Refining a minibinder against CcmA

The binder covers a patch of strands and adjoining loops on the cell shape determination protein CcmA from Bacillaceae. This surface runs from the start of the target chain, across exposed isoleucine and leucine side chains, to a polar loop bearing glutamine and asparagines.

The target sequence, which may be one domain of the protein: MQIISGNKKEDLLIEKDALVIGSVEGDIKVLSGAKLHLTAKLIGNLHLSRHSIVSIQNNIIGNIYDSGATIEIVSGELHGEIIR

The starting minibinder, 93 residues long: SEGEFEAKINVLLARLANGDKDAVAKAITLILSYARSVAKSTSSKAIKKRAKRVAKKYMKKAVALIKEKGLLAPENVTMTDGDIDEVLDQTMQ

Co-folded model of the target and the binder:
């Protein structure tokens, strides 16, 4: 697992298990087999590949594009839709 | 509360000290969730400043245990004191 921290103003590609903290202004894509702990605020869309896992603990301002992931919203609000 | 947070985080720190990799994300997430929860519940600068100080104390302990026990590769746990301050400031906005 890696820790990604800070104020990211770019798109993120999650190829392996990650903990994302701070804030992200951009889209996040989670590849198959990766688990994302999303504790950062996200301004952008979350793209989830089949067999990915996300645990959400902050606000998302954008949509979740779910291609067959496991989604756990522990806290925070989704200001958008989950599109399957 | 601060007391409930400290009780929970000390359990997770003990798990980190025992080499439990599953406690890494849990510990960091609990610390940040505590800081965010306090920041949302009050406008008091003094209360927020204390919560940041408490959260930073435990984040430093968690990172040190993660490094000491080799729970992540060194390149995957690079956080300075300044990085911790920045993350806490963002979380508490």

All structures and changes in binding described here are computed predictions, unconfirmed by experiment.

The binder's second helix lays I28 against target L19 and I21, and L32 against target I21 and T39, while R36 hydrogen bonds to target N58 and N59. A binder loop carrying L72, N76 and M79 meets target M1, Q2, I3 and I21, and the fourth helix contributes V87 and Q90. Each step makes its replacements in the best design so far and is judged against that binder.

The first step, L32P/L72K, is predicted to impair binding severely. L32 had rested on target I21 and T39, and L72 on target M1 and I3; the variant cannot be placed reliably. Proline may disrupt the helix and lysine brings charge to a nonpolar patch, so either could be responsible.

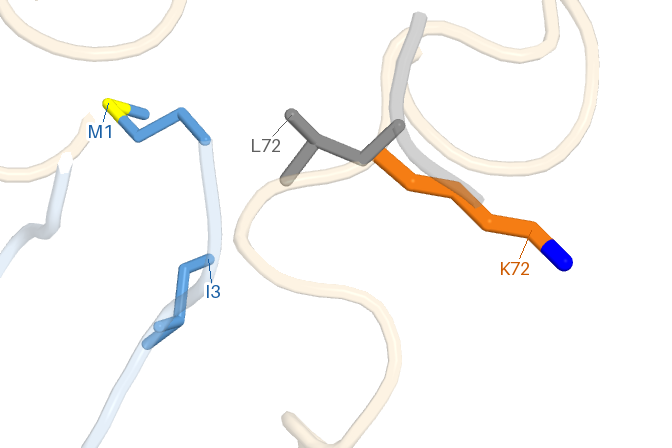
L72K laid onto the earlier pose, with the old side chain in gray, the new one in orange and target M1 and I3 in blue. Dashes in these pictures mark polar contacts in a single prediction; the text goes by what most predictions agree on, which may be fewer bonds.

L72M/V87L is also predicted to impair binding greatly. Both replacements stay hydrophobic, at sites facing target M1 and I3 and target I21, respectively. Shape may therefore matter as well as greasiness, though there is no dependable model of the new contacts.

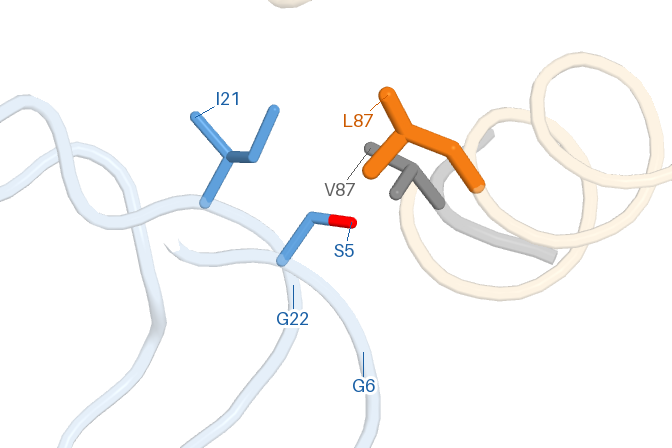
V87L beside target S5, G6, I21 and G22.

With V24G/E86V, the prediction is impaired binding. Glycine removes the side chain that met target M1 and may loosen the helix, while valine replaces a glutamate that only grazed target G6 and N7. How this variant sits is uncertain.

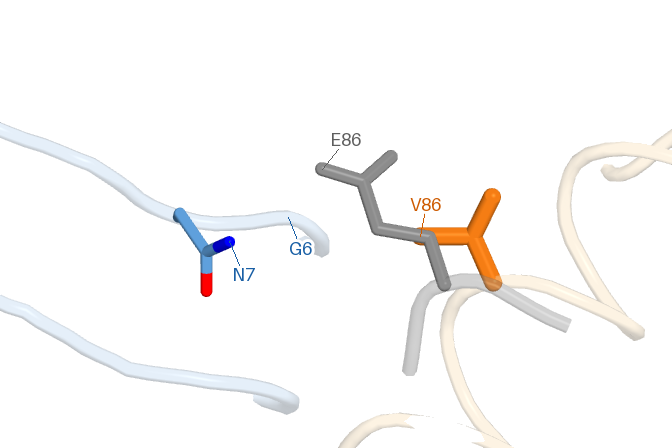
E86V beside target G6 and N7.

L72R is predicted to impair binding. Arginine only brushes target M1 and I3, where leucine fitted closely, suggesting that this patch prefers a nonpolar partner. Binder A73 gains a backbone hydrogen bond with target M1, but the second helix loses contacts with target T39, Q57 and N59.

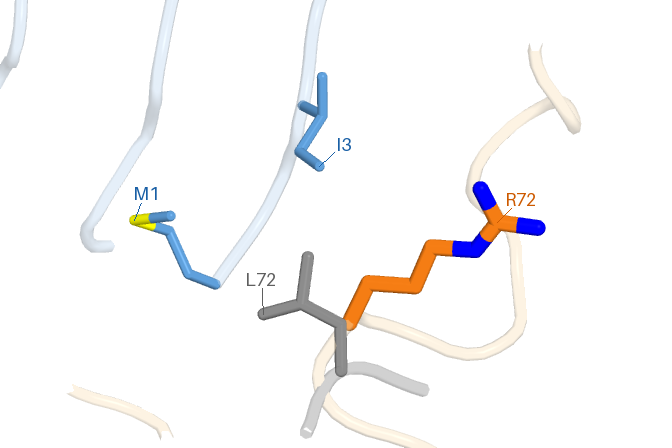
L72R beside target M1 and I3.

For I28K/Q90N, a large impairment is predicted. Lysine would put a charge against target L19 and I21, and asparagine shortens the side chain that reached target N7 and G22. Burying a charge is usually costly, but no trustworthy complex emerges to support that explanation.

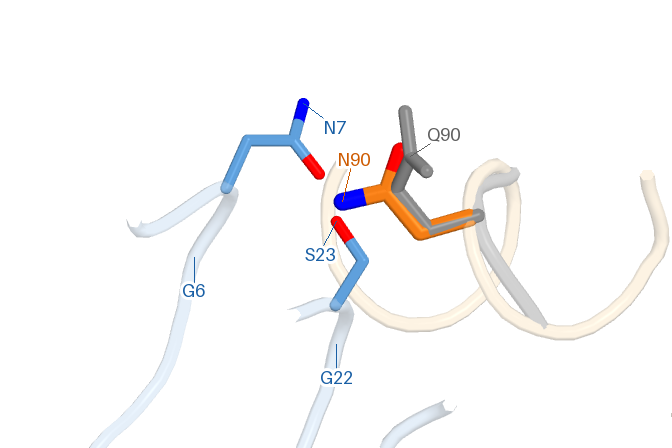
Q90N laid onto the earlier pose, near target G6, N7, G22 and S23.

M79Q is predicted to impair binding. Methionine lay against target I21, whereas the similarly sized but polar glutamine merely skims target S5. Binder N76 also trades its backbone hydrogen bond with target I3 for a bond to the backbone of target M1. Nonpolar contact at position 79 may help seat the loop.

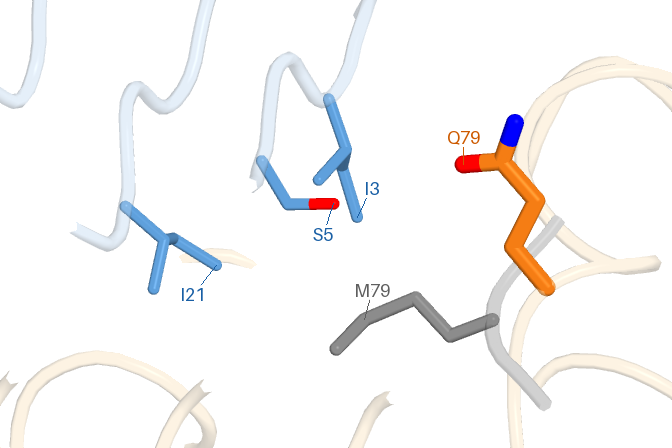
M79Q beside target I3, S5 and I21.

V63I/Q90Y is predicted to improve binding greatly. Tyrosine keeps glutamine's contacts with target N7 and G22, adds a hydrogen bond to that asparagine and reaches target S23, although binder S33 loses its bond to target Q57. Position 63, in the third helix, makes no lasting target contact before or after. Broader coverage by tyrosine is a plausible cause, but the replacements are not tested separately. Both are carried forward.

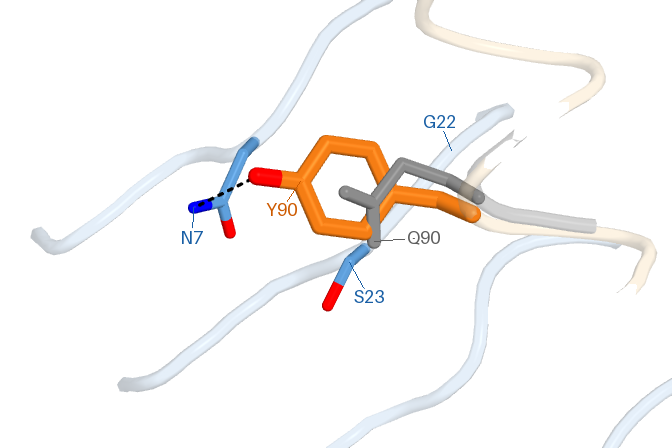
Q90Y beside target N7, G22 and S23.

L72K, now on its own, is predicted to impair binding severely. The leucine covering target M1 and I3 is gone, and the binder has no clear placement. Together with the arginine result, this suggests that positive charge is a poor substitute for hydrophobic contact here.

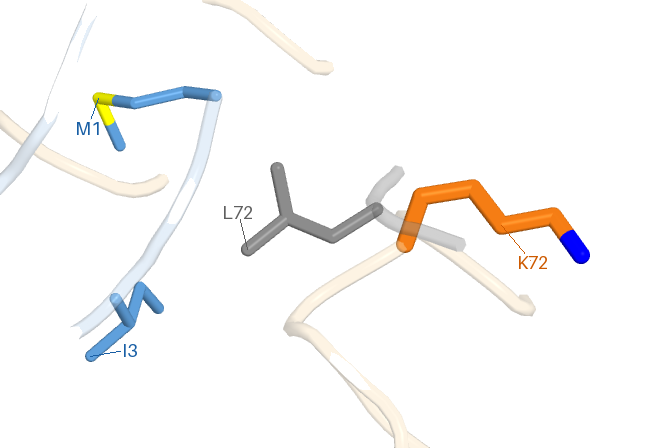
L72K beside target M1 and I3.

R36H/M79H brings a large predicted impairment. Histidine may be too short to reproduce arginine's hydrogen bonds to target N58 and N59, and too polar to replace methionine against target I21. The modelled complex is too uncertain to distinguish these possibilities.

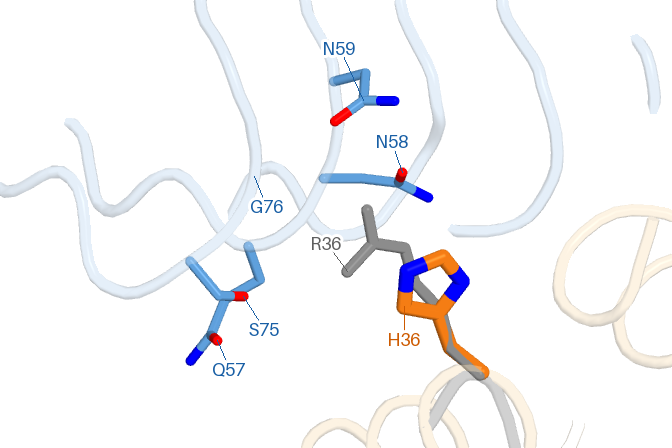
R36H laid onto the earlier pose, near target Q57, N58 and N59.

V24L/A25W is predicted to impair binding strongly. Both original residues touched target M1, and A25 also met target H37. Larger side chains, especially tryptophan, may crowd this close approach, although their positions cannot be established.

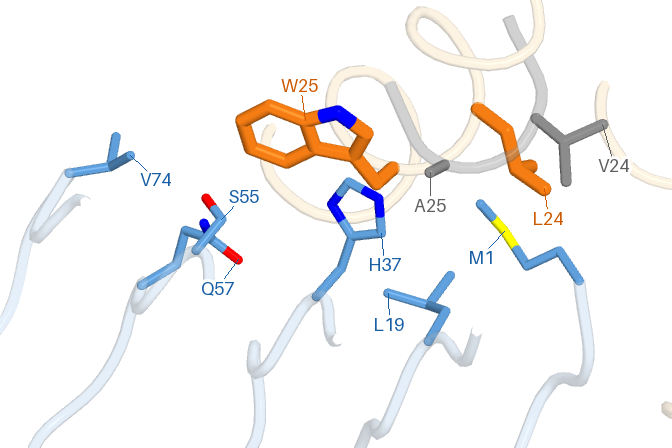
V24L and A25W near target M1, L19, H37 and Q57.

T78V/M79L is predicted to improve binding. Leucine at position 79 settles against target I3, where methionine had leaned on target I21, while position 78 has no persistent contact in either form. The branched leucine may fit the strand better, or valine may shape the loop indirectly. Both replacements enter the best design so far.

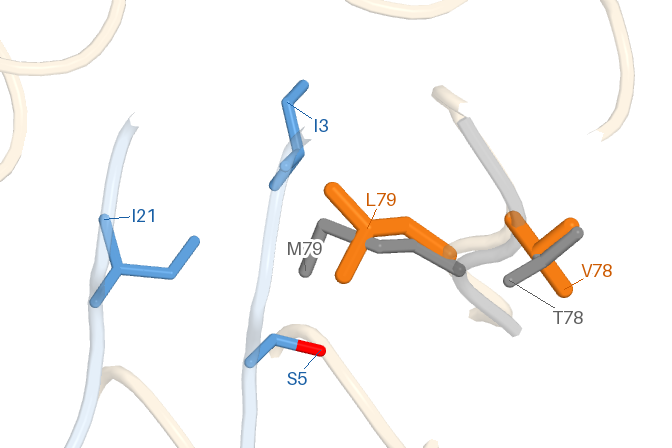
T78V and M79L near target I3, S5 and I21.

With V77S/L79F, binding is predicted to be greatly impaired. Serine loses valine's light touch on target I3, and phenylalanine gives up leucine's contact there, only grazing target S5 and I21. Despite new hydrogen bonds from the loop, binder V24 and L72 lose hold of target M1. The ring may be too bulky for this site, though serine could share the blame.

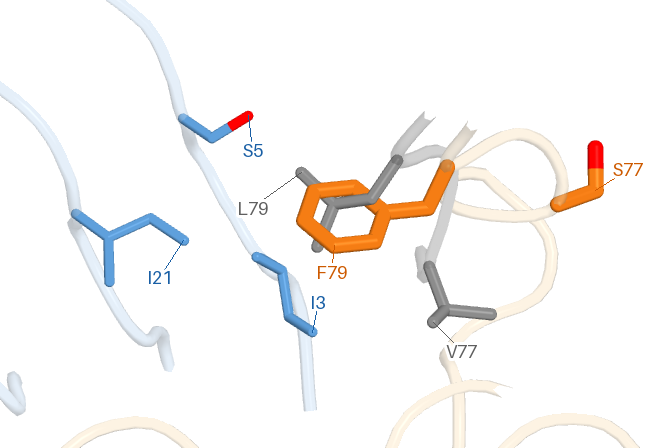
V77S and L79F near target I3, S5 and I21.

A25G/I28R is predicted to impair binding severely. Position 25 loses target M1 and H37, position 28 leaves target L19 and I21, and the binder docks differently, with arginine hydrogen bonding to the backbone of target E15 and S32. These new bonds probably reflect displacement from a hydrophobic site that accommodates arginine poorly.

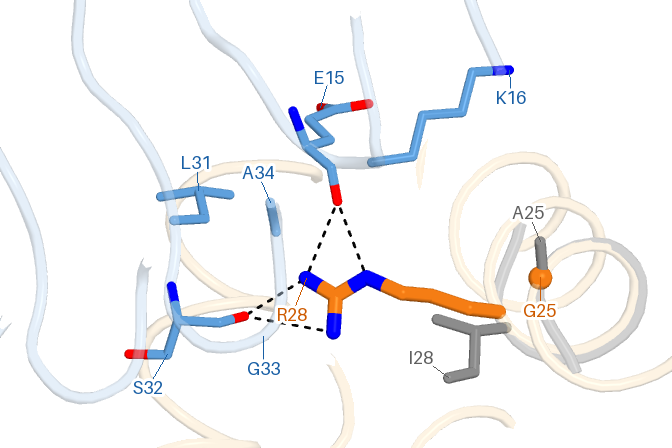
A25G and I28R, with the old binder laid onto the new pose, near target E15, S32 and G33.

Y90L is predicted to improve binding. Leucine retains contact with target N7, G22 and S23 and adds target G6, while the hydrogen bond to target N7 and binder V87's contact with target G22 disappear. This single replacement shows that the hydrogen bond is dispensable in the model. Glycines leave backbone exposed, and a snug fit over it seems to matter more. L90 is carried forward.

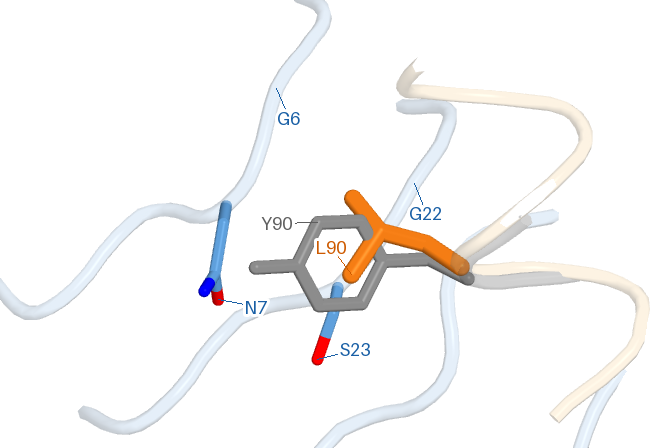
Y90L beside target G6, N7, G22 and S23.

For I28T/L79V, the prediction is greatly impaired binding. Threonine offers less nonpolar surface to target L19 and I21, and valine may fall short of target I3. No reliable arrangement is found, so poorer packing remains an inference.

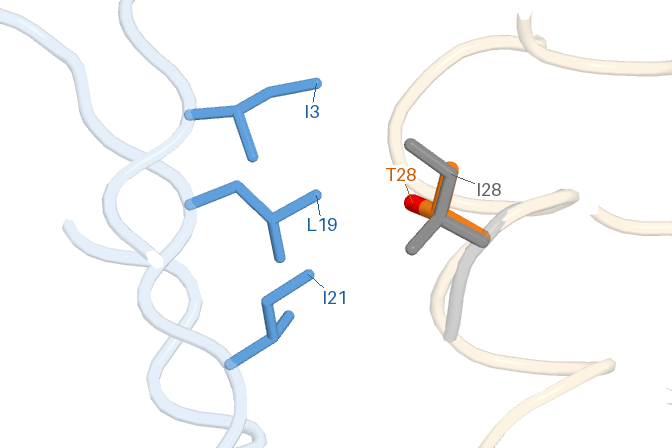
I28T laid onto the earlier pose, near target I3, L19 and I21.

A73P/L90S is predicted to impair binding. Serine hydrogen bonds to target N7 and still meets target G22, but lacks leucine's reach to target G6 and S23. Position 73 has no stable target contact either way, yet proline could alter the loop, where binder N76 and V77 lose packing against target M1 and I3.

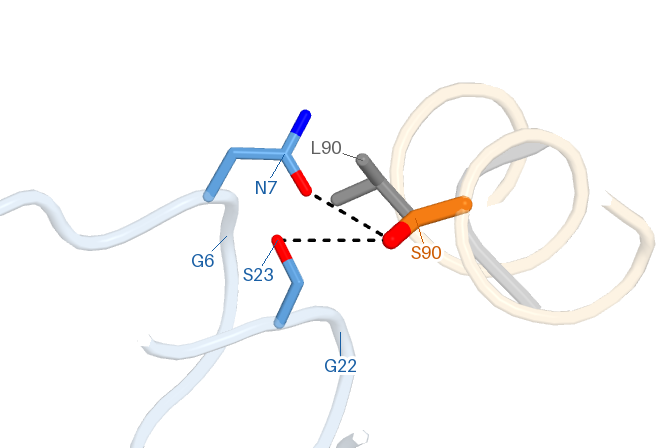
L90S beside target G6, N7, G22 and S23.

T29H/V87W is predicted to impair binding strongly. Histidine hydrogen bonds to target Q57 in place of threonine's bond to target T39, and tryptophan keeps target I21 while adding target I3 and S5. However, binder I28 and L32 lose their contacts with target I21 and T39, respectively, and binder R36 loses its bond to target N58. The added bulk may lever the second helix out of place.

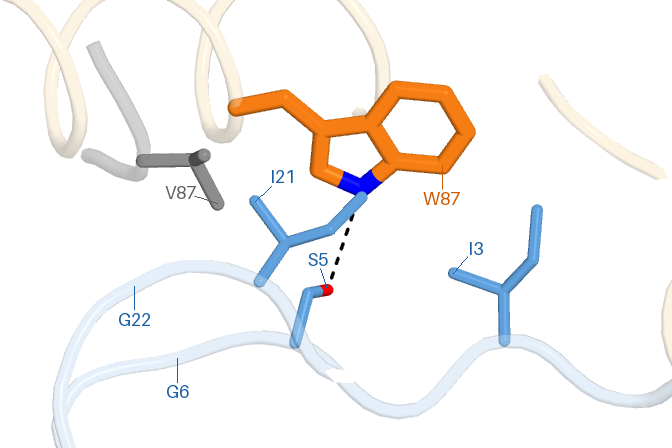
V87W beside target I3, S5 and I21.

V24F/L90H gives a large predicted impairment. Phenylalanine may crowd target M1, where valine fitted, and polar histidine may not match leucine's fit over target G6, N7, G22 and S23. Without a credible placement, the cause stays unresolved.

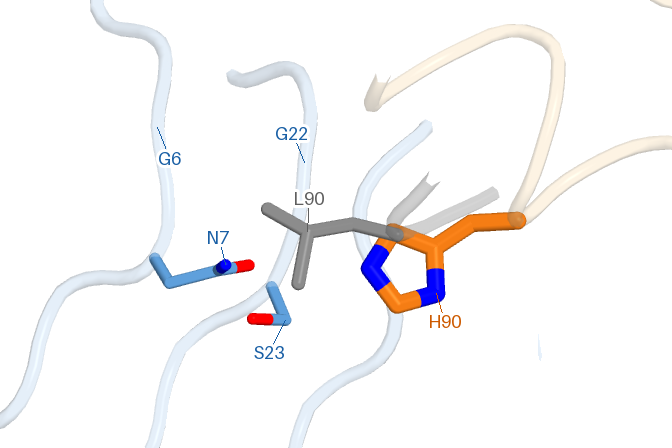
L90H beside target G6, N7, G22 and S23.

The best design overall carries V63I/T78V/M79L/Q90L relative to the start. It is predicted to bind far better, and its interface is modelled with confidence.

Its sequence: SEGEFEAKINVLLARLANGDKDAVAKAITLILSYARSVAKSTSSKAIKKRAKRVAKKYMKKAIALIKEKGLLAPENVVLTDGDIDEVLDLTMQ

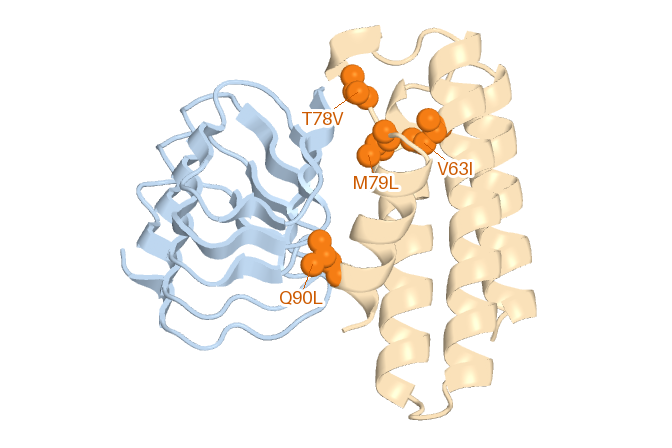
The final complex, with the target in pale blue, the binder in pale orange and side chains that differ from the start as orange spheres.

On this target, the predictions favor medium-sized aliphatic binder side chains: I28, L32 and V87 around target I21, L72 over target M1 and I3, V77 and L79 against target I3, and L90 across target G6, N7, G22 and S23. Small residues at binder positions 24 and 25 suit the approach to target M1. Around this core, the favored design keeps hydrogen bonds from T29 to target T39, from R36 to target N58 and N59, and between the backbones of N76 and target I3.

The evidence is most direct at binder positions 72, 79 and 90, where single replacements argue against positive charge at 72 and glutamine at 79, and for leucine over tyrosine at 90. Less directly, the predictions discourage charged or polar residues at 28, proline within the second helix, and large rings at 24, 25, 79 or 87, even when these bring new contacts.